# A nanobody against a bacterial cytoplasmic protein, step by step

The starting design is a nanobody of 126 residues whose three binding loops, CDR1, CDR2 and CDR3, lie against a largely helical surface. Its target is a bacterial cytoplasmic protein, or possibly one domain of it.

Target sequence: MIESKEVATKISELMLNIGKELNESVFLVQEQCSESEFFIYRRQVGIIMGNILLDVLNPLYEKHADLKPRELK

Starting nanobody: EVQLQASGGGLVQAGGSLRLSCAASGRTDDLLLMAWFRQAPGKEREFVTAILLSSGSTSYTDSVKGRFTISRDNAKNTVYLEMNSLKPEDTAVYYCATTDNFRNFNFDSESMYDYWGQGTQVTVSS

A model of the two together, with the target as the first chain:
Amino acid sequence: MIESKEVATKISELMLNIGKELNESVFLVQEQCSESEFFIYRRQVGIIMGNILLDVLNPLYEKHADLKPRELK
Amino acid sequence: EVQLQASGGGLVQAGGSLRLSCAASGRTDDLLLMAWFRQAPGKEREFVTAILLSSGSTSYTDSVKGRFTISRDNAKNTVYLEMNSLKPEDTAVYYCATTDNFRNFNFDSESMYDYWGQGTQVTVSS
Repeated sequence: MIESKEVATKISELMLNIGKELNESVFLVQEQCSESEFFIYRRQVGIIMGNILLDVLNPLYEKHADLKPRELK
Repeated sequence: EVQLQASGGGLVQAGGSLRLSCAASGRTDDLLLMAWFRQAPGKEREFVTAILLSSGSTSYTDSVKGRFTISRDNAKNTVYLEMNSLKPEDTAVYYCATTDNFRNFNFDSESMYDYWGQGTQVTVSS
């Protein structure tokens, strides 16, 4: 568990950017690969993103709640 | 192509317990995340808890931590919500929801979930 708010901020920003890039890679495969390759790849990325979210980001935000991104209307 | 059936609701006195079930059927092999939401009369539907189906990692909204437990029975494609120490403010229709596709990290948002059950009523009397 990361105690430093400064380090936690950097890790949060890193993980959010990784999620964005992973999502973009799914679009690349969707556009340029077969339908079966796309569904297999998307599932693997989904597992990775789930682990980032619940095993890294969620514990980080429980310690540093003010870092959690807000989902506004 | 995925159907969810929520059950186990009922009337209970404050301090009591209930166990909700959400059974998934159809194309369930690719599901990633299961969640419970709830909606009290006249209020917006709110996130309660979620479980990551690959690892079993969980998240809970603050108002239910220590009282509610989400779990999964892999053999039955079913998740459970064990609700203990129930309070009148837990009164709501409880919905289960799932997705086979992460689009972002907003697991506590309704827009993350593509498939929804019909809900089960939980009523907690004082």

Residues are numbered sequentially along each chain, not by an antibody scheme. CDR1 meets the target around Arg43 and Ile47, and CDR2 runs from the target's Gly50 to Asn58. CDR3 covers a mostly hydrophobic patch that includes the target's Leu16, Met49 and Leu53.

All structures and outcomes here are computed, and none has been tested by experiment. Each step makes one or two replacements in the nanobody and is compared with the running best, initially the starting design.

## What comes of phenylalanine 107 to threonine?

Phe107, in CDR3, rests against the target's Leu53. With threonine the design ranks about the same, so the running best stays. The smaller side chain still reaches Leu53, suggesting that this contact needs no aromatic ring. Elsewhere, CDR2 picks up contact with the target's Ile47, while a salt bridge to its Arg43 disappears.

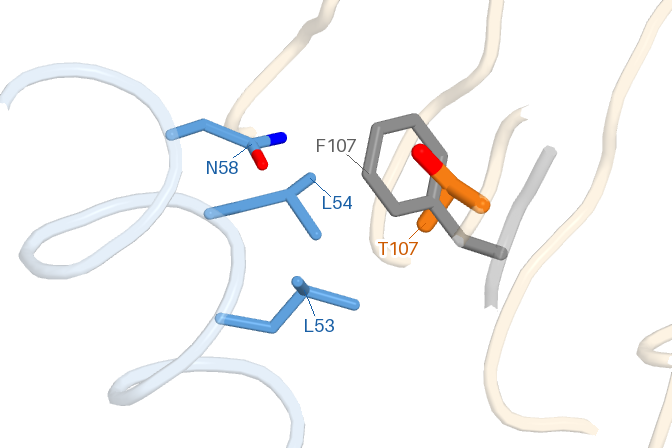
Phenylalanine 107 (old side chain, gray) to threonine (new, orange), with the target's Leu53, Leu54 and Asn58 in blue. These views use one predicted model apiece and draw its polar contacts as dashes; only those that persist from model to model count as bonds in the text.

## How does serine 59 to asparagine fare?

Ser59, in CDR2, forms a hydrogen bond with the target's Asn58. Predicted binding is essentially unchanged, and serine stays. Asparagine only brushes the target's Leu54 and Asn58, so the lost hydrogen bond appears to count for little.

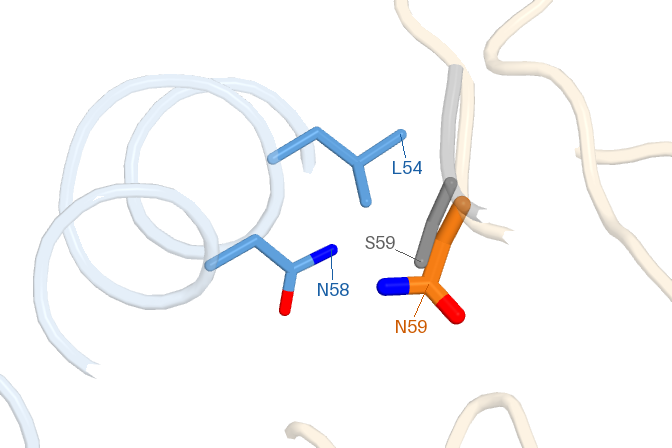
Serine 59 to asparagine, beside the target's Leu54 and Asn58.

## What about leucine 32 to isoleucine with phenylalanine 102 to serine?

Leu32, in CDR1, lies against the target's Gly46 and Ile47, while Phe102, in CDR3, covers its Gly46, Met49 and Gly50. The pair brings a predicted loss and is dropped. The model can no longer place the nanobody reliably. Glycines leave room on a helix for a partner's side chain, which small, polar serine may fill poorly, but either replacement could be responsible.

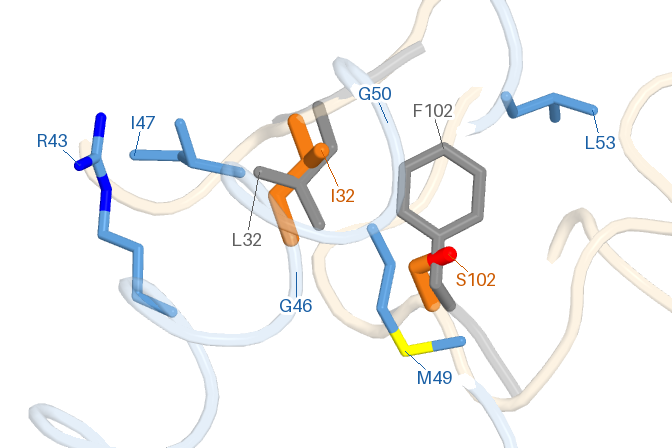
Phenylalanine 102 to serine and leucine 32 to isoleucine, near the target's Gly46, Ile47, Met49 and Gly50.

## What follows from serine 54 to threonine with phenylalanine 105 to leucine?

Ser54, in CDR2, grazes the target's Ile47 and Asn51. Phe105, in CDR3, nestles among the target's Leu16, Gly19, Met49, Ile52, Leu53 and Leu57. The ranking hardly moves, and neither replacement is kept.

Thr54 skims the target's Arg43, and Leu105 retains only Leu16, Met49 and Leu53. A new hydrogen bond from the nanobody's Ser109 to the target's Glu71 may offset the reduced packing, although a backbone bond to Arg43 also goes.

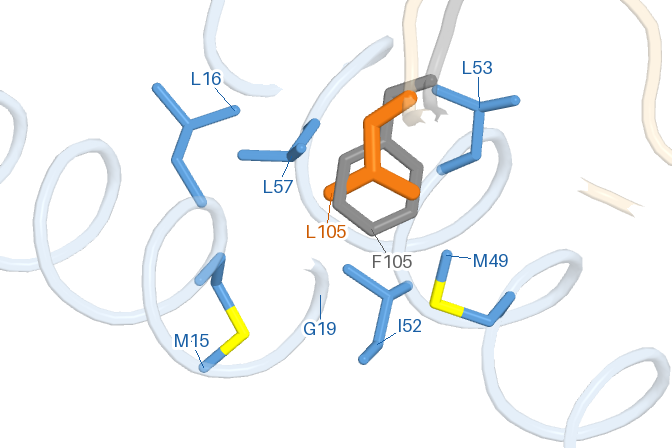
Phenylalanine 105 to leucine, among target residues including Leu16, Met49, Ile52 and Leu53.

## What does serine 57 to methionine do?

Ser57, in CDR2, sits against the target's Leu54 and hydrogen-bonds to its Asp55. By the model, the methionine version is less likely to bind, and it is set aside. No dependable binding arrangement emerges. Methionine lacks the hydroxyl that suits Asp55, and its length may crowd the site.

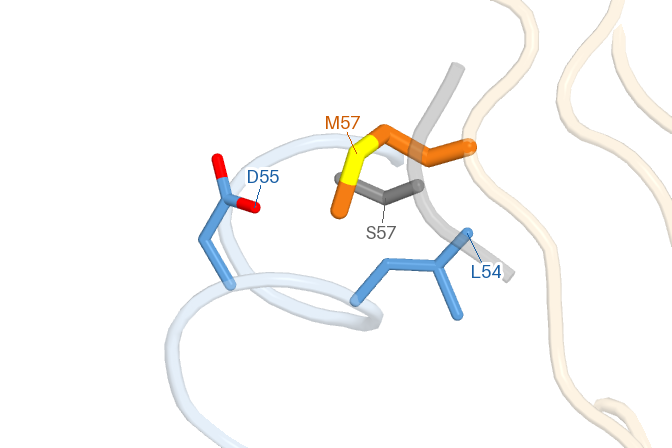
Serine 57 to methionine, with the target's Leu54 and Asp55.

## Where does aspartate 30 to glycine lead?

Asp30, in CDR1, leans on the target's Arg43 and forms a salt bridge with it. The design holds about level in the ranking, and aspartate remains. Glycine makes only faint contact with Arg43. The salt bridge seems dispensable, perhaps because water competes for both charges.

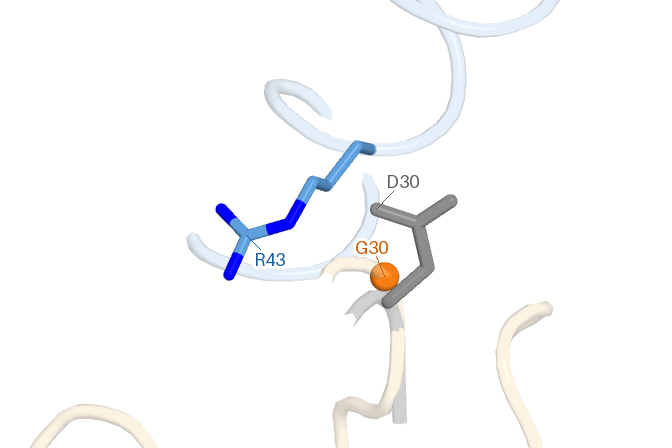
Aspartate 30 to glycine, next to the target's Arg43.

## How does threonine 58 to leucine turn out?

Thr58, in CDR2, has only marginal contact with the target's Asn58. The model sees no real difference, so leucine is not adopted. It merely grazes the target's Leu54 and Asn58, and its extra bulk probably finds little to bury itself against.

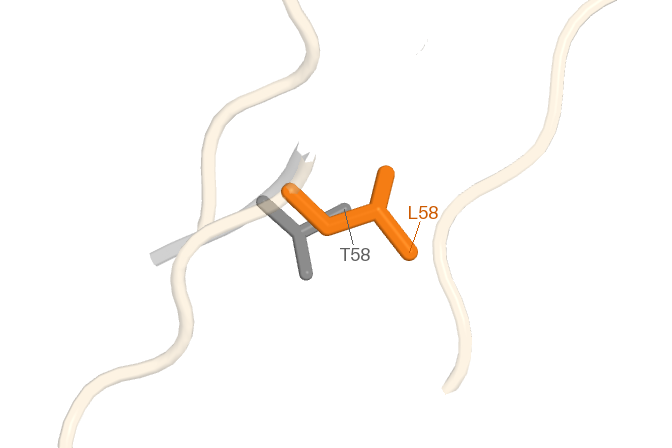
Threonine 58 to leucine, with no target residue close enough to be drawn.

## What happens with phenylalanine 102 to methionine?

The ring of Phe102 lies across the target's Gly46, Met49 and Gly50. This design is predicted to bind more tightly and becomes the running best.

Met102 keeps Gly46 and Met49, and the nanobody's Phe105 now reaches the target's Leu72, though a backbone hydrogen bond to the target's Asn23 is lost. A flexible hydrophobic chain may follow the helix better than a rigid ring and let the loop settle.

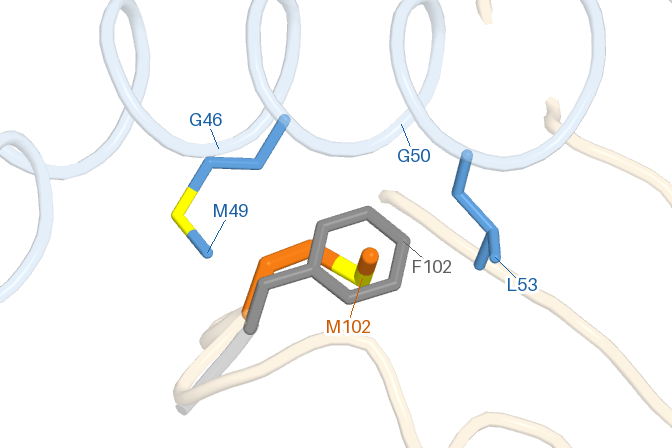
Phenylalanine 102 to methionine, against the target's Gly46, Met49, Gly50 and Leu53.

## What is the effect of arginine 103 to lysine?

Arg103, in CDR3, only skims the target's Asn23 and Met49. Neither a gain nor a loss is predicted, and arginine stays. Lysine preserves the positive charge and the same light contacts, which probably explains the tie.

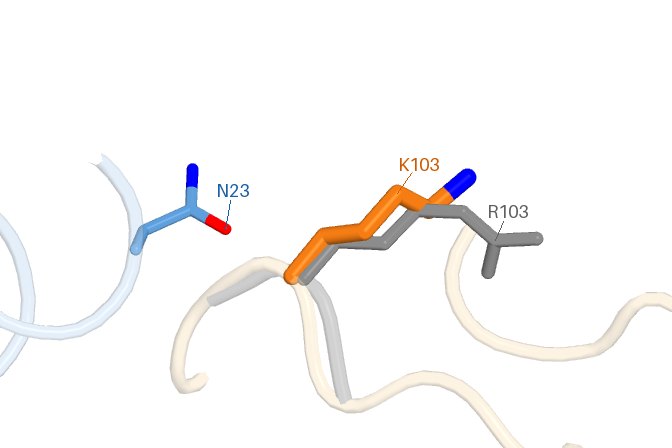
Arginine 103 to lysine, near the target's Asn23.

## What comes of serine 54 to alanine?

In the running best, Ser54 lightly brushes the target's Ile47. Expected affinity stays much the same, and the replacement is not carried forward. Alanine brushes Ile47 too, so the serine hydroxyl seems to contribute little.

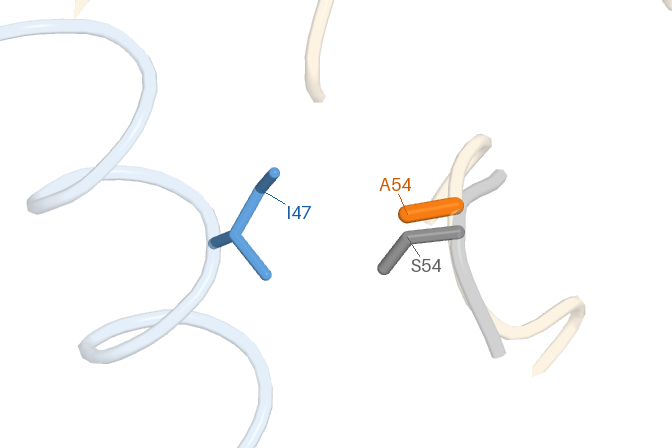
Serine 54 to alanine, beside the target's Ile47.

## What about aspartate 30 to glutamate with leucine 52 to glutamate?

Asp30 is paired with the target's Arg43, and Leu52, in CDR2, rests on the target's Gly50 and Asn51. Together the replacements are expected to reduce affinity, and both are discarded.

Glu30 loses the salt bridge, while Glu52 lies against the target's Gly50 and Leu54. Since glycine at position 30 gives up that bridge without penalty, the likelier cause is the charge that Glu52 brings to a nonpolar surface, though it is not tested alone.

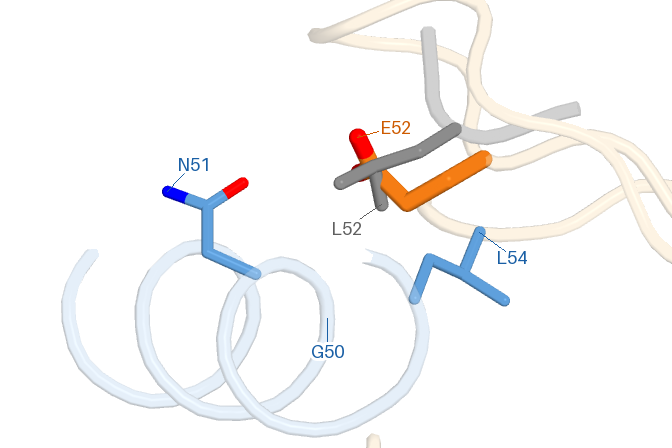
Leucine 52 to glutamate, with the target's Gly50, Asn51 and Leu54.

## How does aspartate 108 to valine fare?

Asp108, in CDR3, forms a salt bridge with the target's Lys68. Valine gives a predicted gain and joins Met102 in the running best.

Val108 settles against the target's Leu72, while the nanobody's Phe105 and Asn106 give up contacts with that residue. Covering a leucine with a compact hydrophobic side chain may be worth more here than the charge pair.

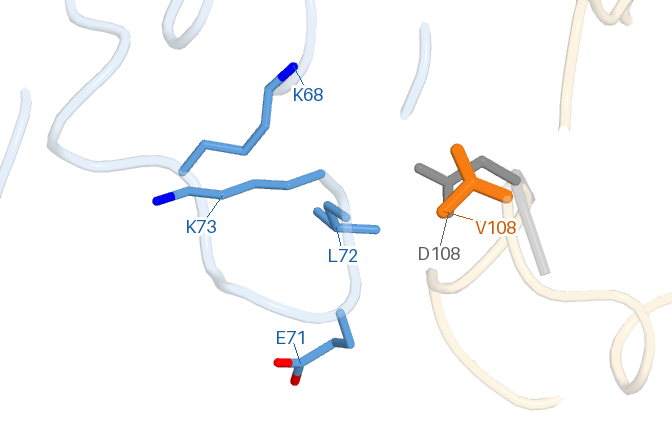
Aspartate 108 to valine, near the target's Lys68, Glu71, Leu72 and Lys73.

## What follows from threonine 58 to serine with phenylalanine 107 to isoleucine?

Thr58 just reaches the target's Leu54, while Phe107 now spans the target's Leu53, Leu54 and Leu72. The design ranks far higher, and both replacements enter the running best.

Ser58 remains peripheral, and Ile107 keeps only Leu53. Elsewhere, the nanobody's Ser54 closes on the target's Ile47, Met102 shifts from Gly46 to Gly50, and Asp30 trades its salt bridge with Arg43 for a backbone hydrogen bond. The nanobody may be seating itself better, but size alone cannot be why, since threonine at 107 leaves the ranking level. The contacts do not explain so large a gain, and neither replacement can take sole credit.

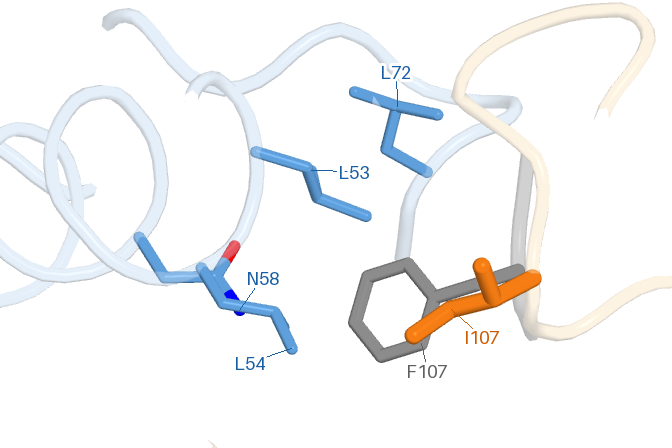
Phenylalanine 107 to isoleucine, with the target's Leu53, Leu54, Asn58 and Leu72.

## What does phenylalanine 105 to methionine do?

Phe105 now touches the target's Leu16, Gly19, Met49, Ile52, Leu53, Leu57 and Leu72. With methionine the nanobody is predicted to bind more weakly, so phenylalanine stays.

Met105 keeps much of the pocket but misses Gly19 and Leu72, and the nanobody's Met102 slips off the target's Met49 and Leu53. The broad ring probably fills this hollow more completely and may steady its neighbor.

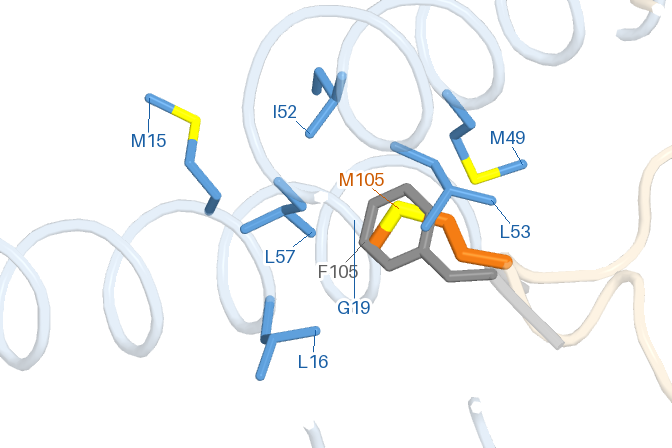
Phenylalanine 105 to methionine, among target residues including Leu16, Gly19, Met49 and Leu57.

## Where does asparagine 101 to serine lead?

Asn101, in CDR3, lies against the target's Arg42. The predictions barely separate the two designs, and the running best stands. Serine also meets Arg42, so either small polar residue seems adequate. A new backbone hydrogen bond to the target's Arg43 may balance lost packing against its Leu53 and Leu72.

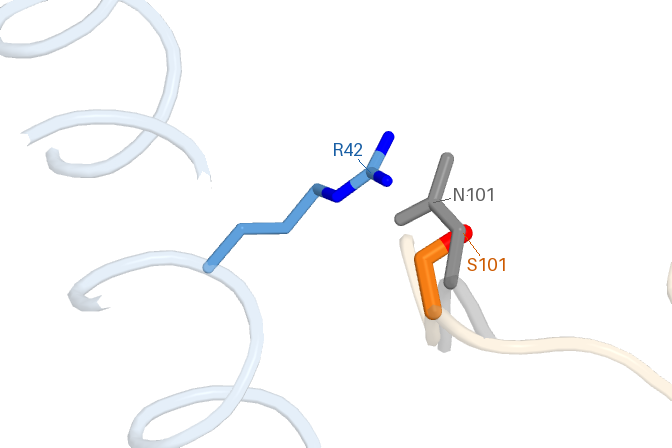
Asparagine 101 to serine, beside the target's Arg42.

## How does leucine 31 to phenylalanine with phenylalanine 105 to leucine turn out?

Leu31, in CDR1, grazes the target's Arg43, and Phe105 occupies the pocket around the target's Leu16 and Met49. This pair ranks lower and is left behind.

Phe31 still only grazes Arg43, while Leu105 holds just Leu16 and Met49, despite new backbone hydrogen bonds elsewhere. An underfilled pocket is a plausible cause. Yet leucine at 105 is tolerated in the earlier pairing with Thr54, so the surrounding sequence or Phe31 may matter too.

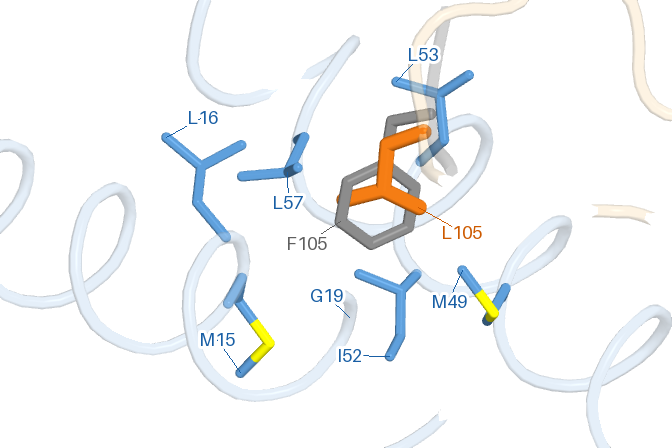
Phenylalanine 105 to leucine, with target residues including Leu16, Met49, Leu53 and Leu57.

## What happens with leucine 31 to asparagine and asparagine 106 to alanine?

Leu31 has slight contact with the target's Arg43. Asn106, in CDR3, hydrogen-bonds to the backbone of the target's Glu71 and rests on its Leu72. The replacements are expected to enhance affinity, and this design becomes the running best.

Asn31 stays on the fringe of Arg43, and Ala106 only brushes Glu71 and Leu72. The contacts do not explain the improvement. A polar residue may suit the edge of CDR1, or alanine may ease the shape of CDR3, but the effects are not separated.

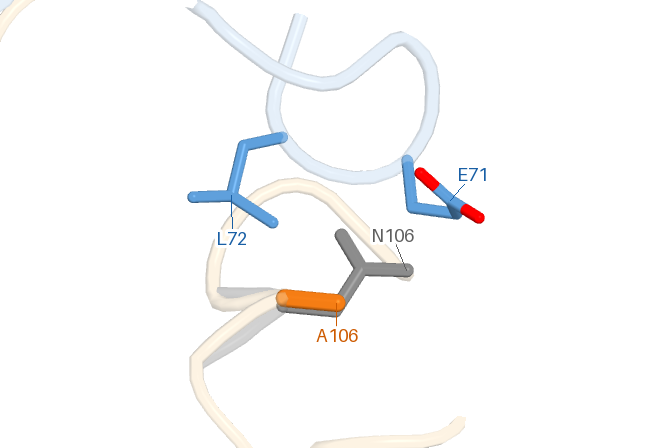
Asparagine 106 to alanine, near the target's Glu71 and Leu72.

## Which design ranks highest overall?

The design from that last step is the best. It carries Asn31, Ser58, Met102, Ala106, Ile107 and Val108, ranks far higher than the start, and has a confidently predicted interface.

Final nanobody: EVQLQASGGGLVQAGGSLRLSCAASGRTDDNLLMAWFRQAPGKEREFVTAILLSSGSSSYTDSVKGRFTISRDNAKNTVYLEMNSLKPEDTAVYYCATTDNMRNFAIVSESMYDYWGQGTQVTVSS

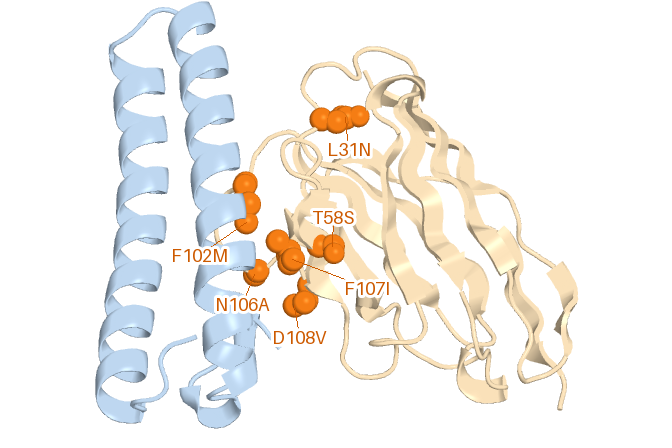
The whole final complex, with the target in pale blue, the nanobody in pale orange and the side chains that differ from the start as orange spheres.

## What does this target want from a binder?

The predictions favor a hydrophobic core supplied by CDR3. Phenylalanine at 105 fills the pocket around the target's Leu16, Met49, Ile52 and Leu57, and flexible methionine at 102 lies along the target's Met49, Gly50 and Leu53. Compact valine at 108 covers the target's Leu72. Isoleucine at 107 meets the target's Leu53 and is favored together with serine at 58, as alanine at 106 is together with asparagine at 31.

Around that core, the best design keeps leucines at 32 and 52 over the target's Gly46 and Gly50, and a small hydroxyl side chain at 57 facing the target's Asp55. It also pairs the nanobody's Asp100 and framework Lys65 with the target's Arg42 and Glu62, respectively, though no step tests those salt bridges. Nanobody positions 30, 54, 59, 101 and 103 each tolerate a replacement, so not every polar contact appears necessary.

The predictions argue against methionine at 57 and against giving up the ring at 105. Less certainly, because each comes paired with another replacement, they also disfavor serine at 102 and a negative charge at 52.